# A nanobody against a DUF4440 protein, one mutation at a time

The binder covers a patch where a helix and the loop after it lie beside several strands. The target is a DUF4440 domain-containing protein from the leotiomyceta fungi, and the binder is a 118-residue nanobody that meets it mainly through CDR3. All structures and binding outcomes here are computed, with none measured in the lab.

Target: MTSIIQNSSPVDVVKAFIACVRTKDVEHMRKMMHPKATACLIRENEPHFKPLAEAIDPLAKAEQELVEVSWDEVEHIDGEYATVWATWSMHWDGELHQLGSSSYSCWKSPLSGWIILTMSDVARPPNDTVRV

Starting nanobody: QVQLQESGGGLVQPGGSLRLSCAASGSTSSIVTMGWYRQVPGKERELVATITSGGRTKFADSARGRFTISRGNAKNTVYLQMNNLKPEDTAVYYCWSLRLDWPPIDTWGQGTQVTVSS

In silico complex, binder last:
């Protein structure tokens, strides 16, 4: 039986990647991304660039229960290329700690199906101020 | 950025005690866990102990019962009390911190040498 996650749409791959945050399954996350995948994280009004593998590796050392949830996904596909936009929240130990938006670019690998090439996001603490 | 500064290492005889300290500075507001790893030359770093901001601790089997870990009042300092030290505890001890920005960010100190020999 084929795994829906491994052969799914770009948005399904992104949501599966996000779901691995809860299980802290960094090995599985790496299989859903290109080895050279890049993250660009906008924090405190500045972009920060690093390999995506480097960004996710510390997850395995977290003791807290971590849950990322996404919504309002928008997917665009042009042949072997796609983008996925999403709004997201991050809870740890049941408390909301971050809100943000992310953009993923994906490539349809002949061998693996859709995999992540880039992830960019912005994050903010929860508060009364709404950011667009 | 987080900077970690360790202190308290040194030479001690078997059965002795040492207390390691680590102070975090910089962007510390989202640090959720601090702790200690150690490394013997030629081997990978291994966990010794961690403590979360809520006070939950975790210990390697080799440390359980002999070591304790605590956070200072400001929660930006962590202490490792090492009792009944053995020659096999000889290693470089690294302070470690984890921030839970998404994606998460960890930081390592420069390390402090602990030597247990008669």
């Amino acid at each position: 039986m084929t795994s829906i996650i491994q052969n799914s749409s770009p948005v399904d791959v992104v949501k599966a990647f996000i779901a691995c945050v809860r299980t802290k399954d960094v090995e599985h996350m790496r299989k859903m991304m290109h080895p050279k995948a890049t993250a660009c994280l906008i924090r405190e009004n500045e972009p920060h660039f690093k390999p995506l593998a480097e960004a996710i590796d510390p997850l395995a050392k977290a003791e807290q229960e971590l849950v990322e949830v996404s919504w309002d996904e928008v997917e665009h596909i042009d042949g072997e290329y796609a983008t996925v936009w999403a709004t997201w929240s991050m809870h740890w130990d049941g408390e909301l700690h971050q809100l943000g938006s992310s953009s993923y670019s994906c490539w349809k690998s002949p061998l693996s199906g859709w995999i992540i090439l880039t992830m960019s996001d912005v994050a903010r603490p929860p508060n009364d101020t709404v950011r667009v | 950025q987080v900077q970690l500064q360790e202190s308290g290492g040194g030479l001690v005889q078997p059965g002795g005690s040492l207390r390691l300290s680590c102070a975090a500075s910089g962007s510390t507001s989202s640090i959720v866990t601090m702790g200690w790893y150690r490394q013997v030359p030629g081997k990978e770093r291994e966990l010794v102990a961690t403590i979360t901001s809520g006070g939950r601790t975790k210990f390697a089997d080799s440390a359980r019962g002999r070591f304790t870990i605590s956070r200072g009042n400001a929660k930006n300092t962590v202490y490792l009390q090492m009792n009944n030290l053995k020659p096999e505890d000889t290693a470089v001890y690294y302070c470690w911190s984890l921030r839970l920005d998404w994606p998460p960010i960890d930081t390592w100190g420069q390390g402090t040498q602990v030597t247990v020999s008669s």

Positions run sequentially along each chain, not by an antibody numbering scheme. Every mutation is in the binder, and each mutant is compared with the current lead, initially the starting nanobody.

## 1. Position 102 in CDR3

Does W to I at position 102 leave predicted binding better or worse?

Result: Worse. W102 fills a pocket lined by the target's V21, M29, L59, W88 and M90, and hydrogen-bonds to target E68. The mutant cannot be placed reliably. A short, branched side chain may reach too little of this pocket.

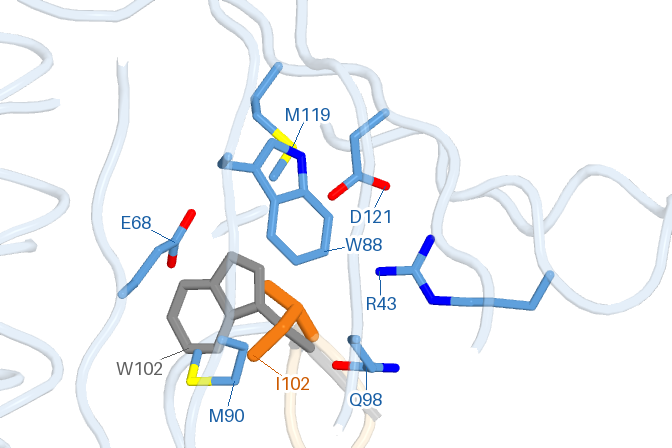
W to I at position 102 near target E68, W88 and M90, with the old side chain gray, the new one orange and target residues blue. These views use one predicted model apiece and draw its polar contacts as dashes; the text counts only contacts that most of the models share.

## 2. Position 103 in CDR3

Does P to N at position 103 weaken the modelled interaction?

Result: Yes, it weakens it. P103 rests against the target's L41 and A55, while the mutant's placement is uncertain. Asparagine probably suits these nonpolar neighbours poorly and loosens the loop.

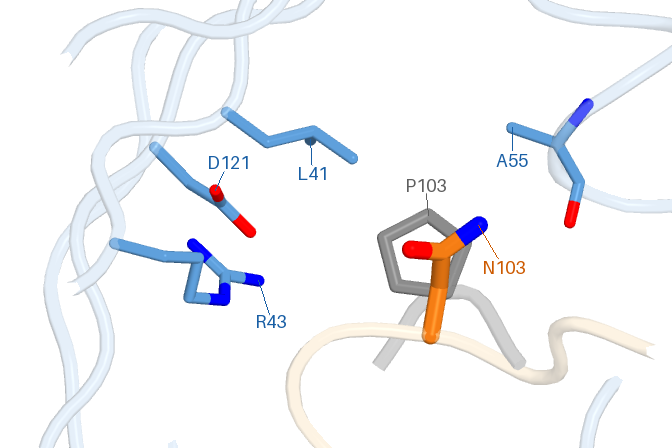
P to N at position 103, overlaid on the earlier pose, with target L41 and A55.

## 3. Position 103 in CDR3

Is the mutant with P to S at position 103 predicted to be a stronger binder?

Result: No, a weaker one. Again no dependable binding arrangement emerges. Since a smaller polar residue also loses, proline's rigidity or its nonpolar contact with target L41 and A55 is probably what matters.

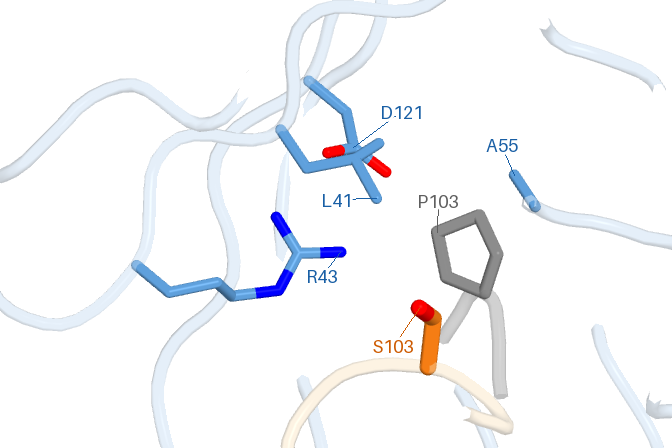
P to S at position 103, with target L41 and A55.

## 4. Position 33 in CDR1

Does T to V at position 33 disrupt the computed association?

Result: Yes, it is disrupted. T33 only grazes the target's Q64, yet the mutant has no well-defined position on the target. Valine keeps the shape and drops the hydroxyl, which may matter, but so faint a contact does not explain the loss.

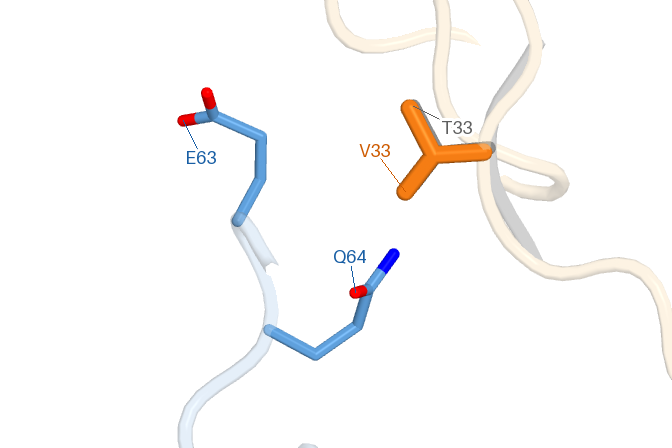
T to V at position 33, overlaid on the earlier pose, with target E63 and Q64.

## 5. Position 104 in CDR3

Does P to H at position 104 tend to improve or spoil predicted binding?

Result: It tends to spoil it. P104 sits against P58 and L59 of the target's helix, and the mutant cannot be positioned with confidence. Histidine is larger and more polar, and likely gives up both a close fit and a backbone restraint.

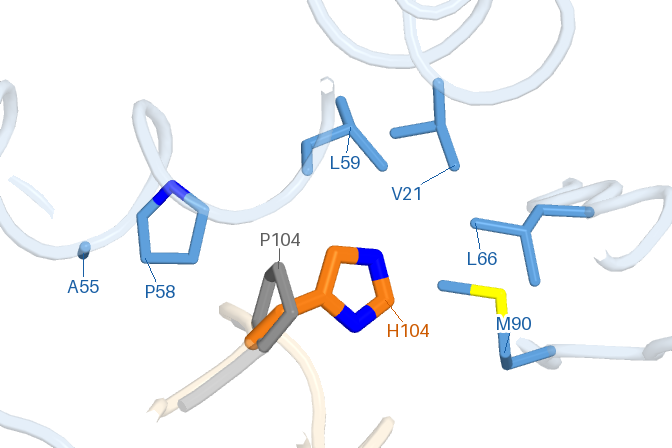
P to H at position 104, with target P58 and L59.

## 6. Position 102 in CDR3

Does W to M at position 102 reduce the binder's expected hold?

Result: No, the hold is about the same. Methionine keeps the backbone hydrogen bonds to target R43 and Q98 and touches target L66 and M90, while losing most of tryptophan's other contacts. A flexible, unbranched chain apparently can stand in for the ring. W102 stays.

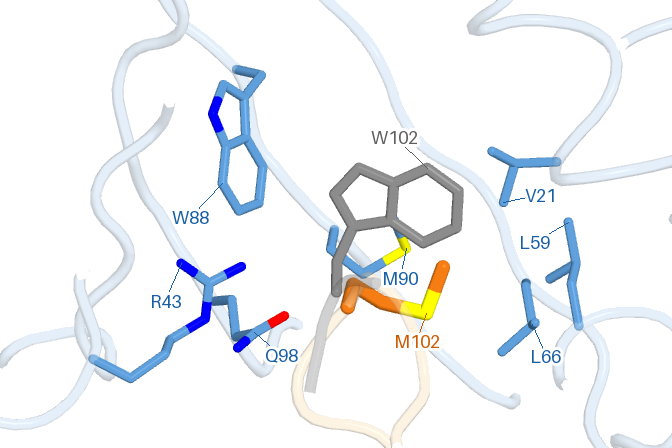
W to M at position 102, with target R43, L66, M90 and Q98.

## 7. Position 102 in CDR3

Is predicted binding better or worse with W to K at position 102?

Result: Far better, and this mutant becomes the current lead. Lysine keeps the backbone hydrogen bonds, lies along target W88 and M90, and forms salt bridges with target E68 and D121. The pocket seems to want a nonpolar stem with a positive tip.

Nearby, binder D101 gains a salt bridge to target R43. Binder L100 trades target Q64 and L66 for H97, and binder P103 leaves target L41.

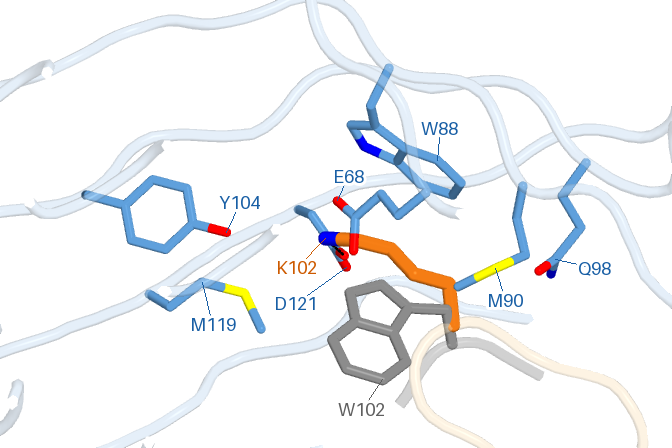
W to K at position 102, with target E68, W88, M90 and D121.

## 8. Position 101 in CDR3

Does D to W at position 101 weaken the computed interaction?

Result: Yes, it weakens it. Tryptophan lies against target R43, Q98 and A123, giving up aspartate's salt bridge to R43 and hydrogen bond to Q98. Binder L100 also loses target H97, and binder P104 loses target W92. The bulky ring may be unsettling the loop.

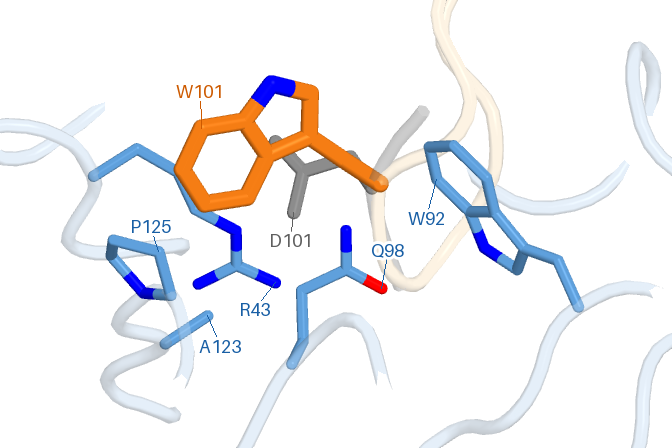
D to W at position 101, with target R43, Q98 and A123.

## 9. Position 98 in CDR3

Is the nanobody expected to bind more strongly with L to V at position 98?

Result: No, much more weakly. L98 touches A62 in the target's loop, and the valine mutant finds no reliable placement. Valine is shorter and branches beside the backbone, so it may fall short of that surface.

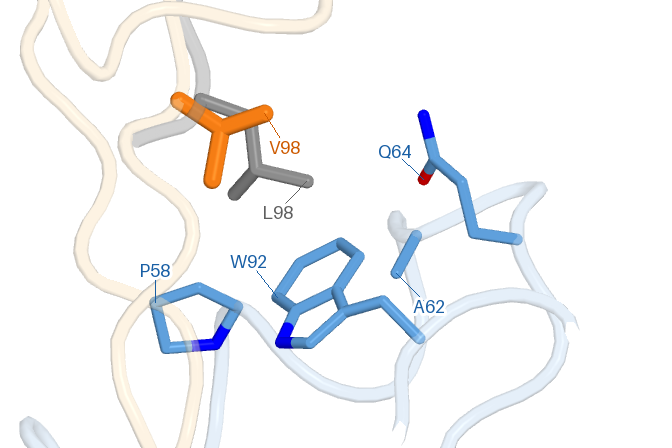
L to V at position 98, overlaid on the earlier pose, with target P58 and A62.

## 10. Position 100 in CDR3

Does L to K at position 100 disrupt the modelled association?

Result: No, it promotes it, and K100 joins the current lead. Both side chains lie against target W92 and H97, so the contacts do not explain the gain. Lysine may preserve the packing while its charge suits water or the target's nearby E95, though no salt bridge appears.

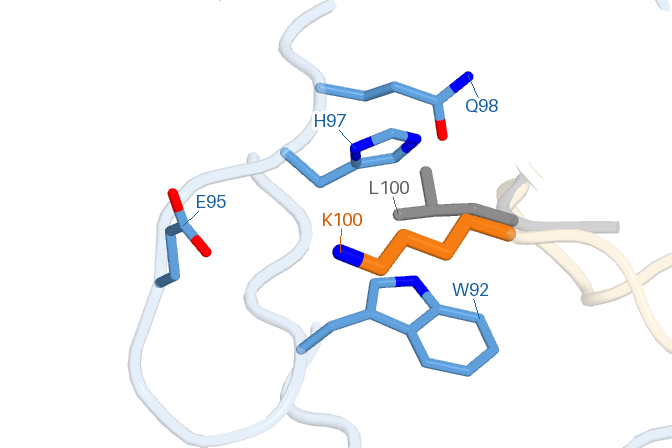
L to K at position 100, with target W92, E95 and H97.

## 11. Position 50 in CDR2

Does T to N at position 50 improve or spoil predicted binding?

Result: It seems to do neither. Both residues hydrogen-bond to target E63, so either appears adequate. Binder K58 gains a salt bridge to E63 without a clear benefit, and T50 stays.

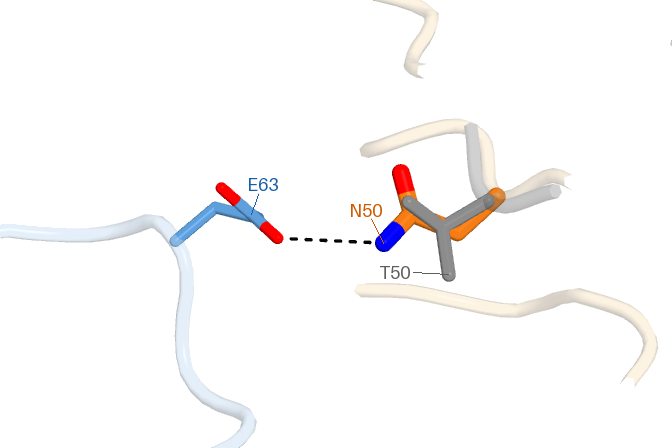
T to N at position 50, with target E63.

## 12. Position 98 in CDR3

Does L to M at position 98 loosen the computed hold on the target?

Result: No, the hold becomes firmer, and M98 is carried forward. Methionine keeps the contact with target A62 and extends to P58 and K61 on the target's helix. Taken with the valine mutant, this suggests that reach matters here.

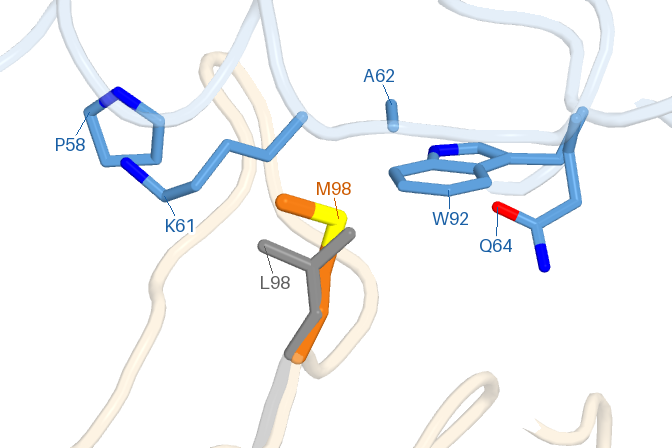
L to M at position 98, with target P58, K61 and A62.

## 13. Position 102 in CDR3

Does K to W at position 102, restoring the original residue, make predicted binding better or worse?

Result: Worse. Tryptophan adds contacts with target V21, L59 and L66 and hydrogen-bonds to target E68, but the salt bridges to E68 and D121 are gone. Extra nonpolar contact apparently cannot repay the lost charge pairing.

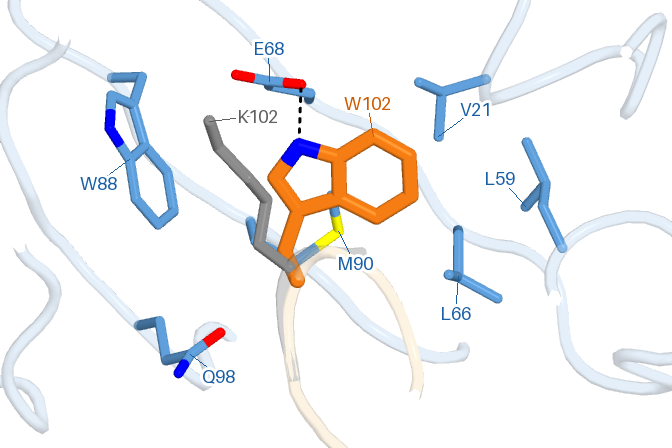
K to W at position 102, with target V21, L59, L66 and E68.

## 14. Position 102 in CDR3

Does K to Y at position 102 weaken the modelled interaction?

Result: Yes, greatly. Tyrosine touches target V21, W88 and M90 and hydrogen-bonds to target E68, but cannot form lysine's salt bridges. It covers less of the pocket than tryptophan, which may contribute to the larger loss.

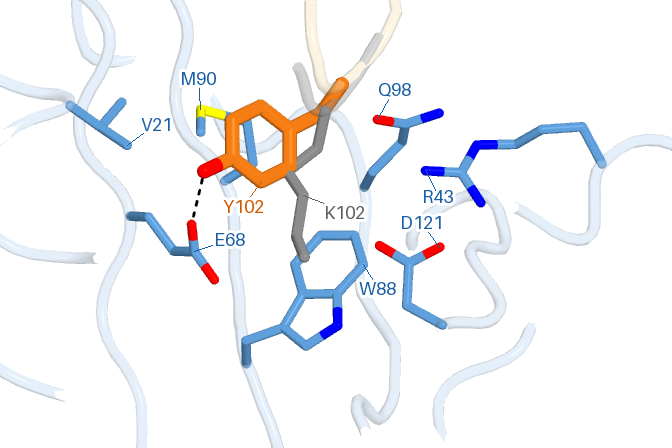
K to Y at position 102, with target V21, E68, W88 and D121.

## 15. Position 104 in CDR3

Does P to Q at position 104 give a stronger predicted binder?

Result: No, a far weaker one. In the current lead, P104 nestles among target L59, L66 and W92, whereas the mutant's position is unresolved. Like histidine, glutamine probably brings unwelcome polarity and flexibility to this hydrophobic spot.

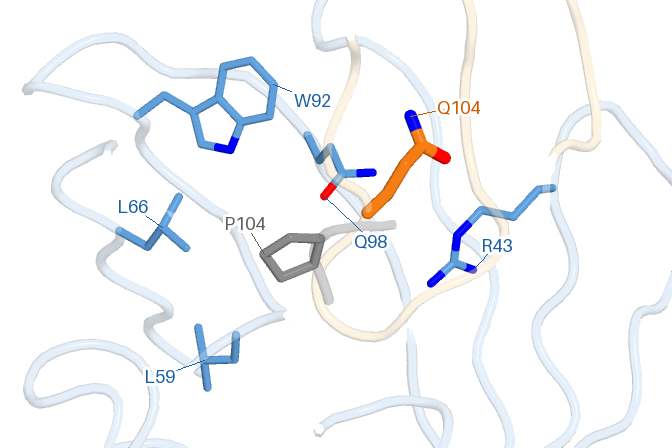
P to Q at position 104, with target L59, L66 and W92.

## 16. Position 106 in CDR3

Does D to Y at position 106 disrupt the expected association?

Result: Yes, severely. Tyrosine still touches target P58 but loses the salt bridge to target K61. The binder's framework residues Y37 and W108 also lose K61, suggesting that the ring disturbs the whole cluster around that lysine.

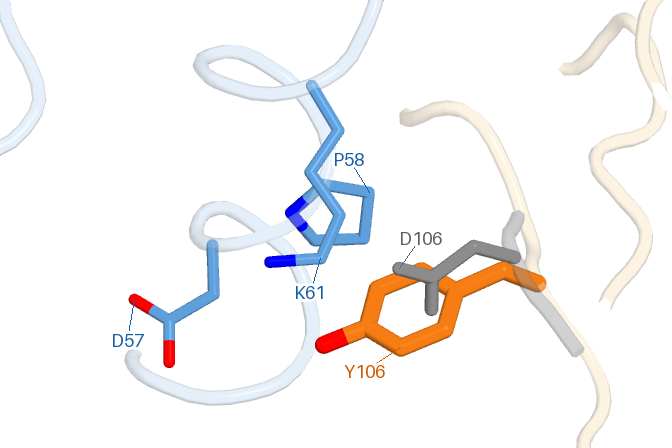
D to Y at position 106, with target P58 and K61.

## 17. Position 101 in CDR3

Does G in place of the current residue, D to G at position 101, help or harm predicted binding?

Result: Neither, so D101 stays. Glycine gives up the bonds to target R43 and Q98 and makes a backbone hydrogen bond to target W92, while binder P103 regains target L41. The salt bridge looks dispensable, which points to bulk as tryptophan's likelier problem here.

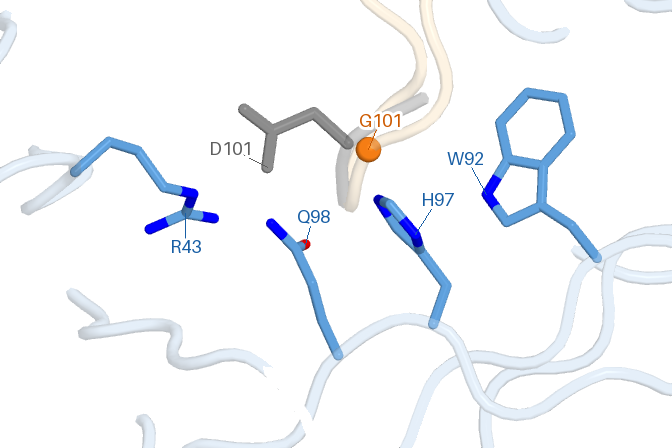
D to G at position 101, with target R43, W92 and Q98.

## 18. Position 106 in CDR3

Does D to I at position 106 reduce the modelled hold?

Result: Yes, it is reduced. Isoleucine touches target P58 and K61 but cannot pair with the lysine's charge. Both uncharged replacements lose, suggesting that this salt bridge matters.

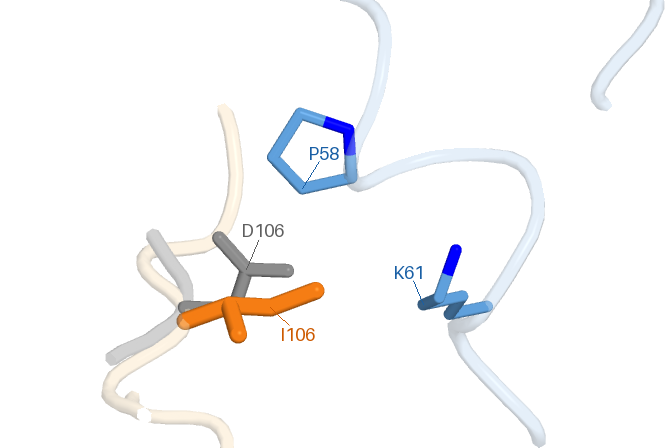
D to I at position 106, with target P58 and K61.

## What this target wants

The best design overall carries L to M at position 98, L to K at position 100 and W to K at position 102. It is predicted to bind far better than the starting nanobody, with a confidently modelled interface.

Final nanobody: QVQLQESGGGLVQPGGSLRLSCAASGSTSSIVTMGWYRQVPGKERELVATITSGGRTKFADSARGRFTISRGNAKNTVYLQMNNLKPEDTAVYYCWSMRKDKPPIDTWGQGTQVTVSS

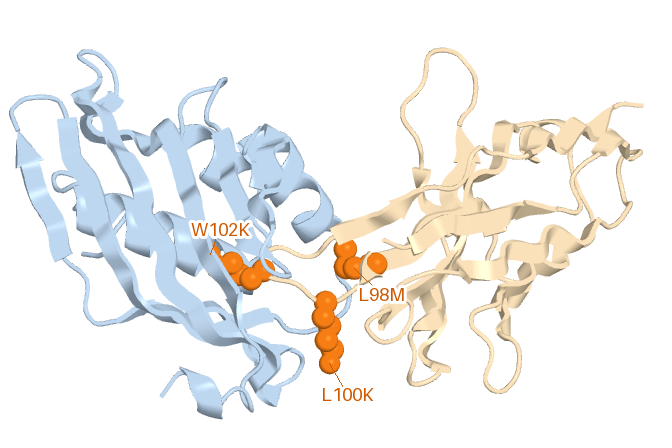
The final complex, with the target pale blue, the binder pale orange and the side chains that differ from the start as orange spheres.

The predictions favor an interface carried by CDR3, above all by a lysine at binder position 102 that runs past target W88 and M90 to reach E68 and D121. They also favor a long, flexible methionine at 98 against target P58, K61 and A62, and a lysine at 100 over target W92 and H97. Prolines at binder positions 103 and 104 suit the adjoining nonpolar surface, and an aspartate at 106 pairs with target K61.

Outside CDR3, they favor keeping binder T33, which hydrogen-bonds to target Q64 in the final model. There is some latitude at binder position 50 (threonine or asparagine) and 101 (aspartate or glycine).

The predictions argue against short, branched residues at binder positions 98 and 102, trading K102 for an aromatic ring, a bulky ring at 101, polar replacements for either proline, and removing the negative charge at 106.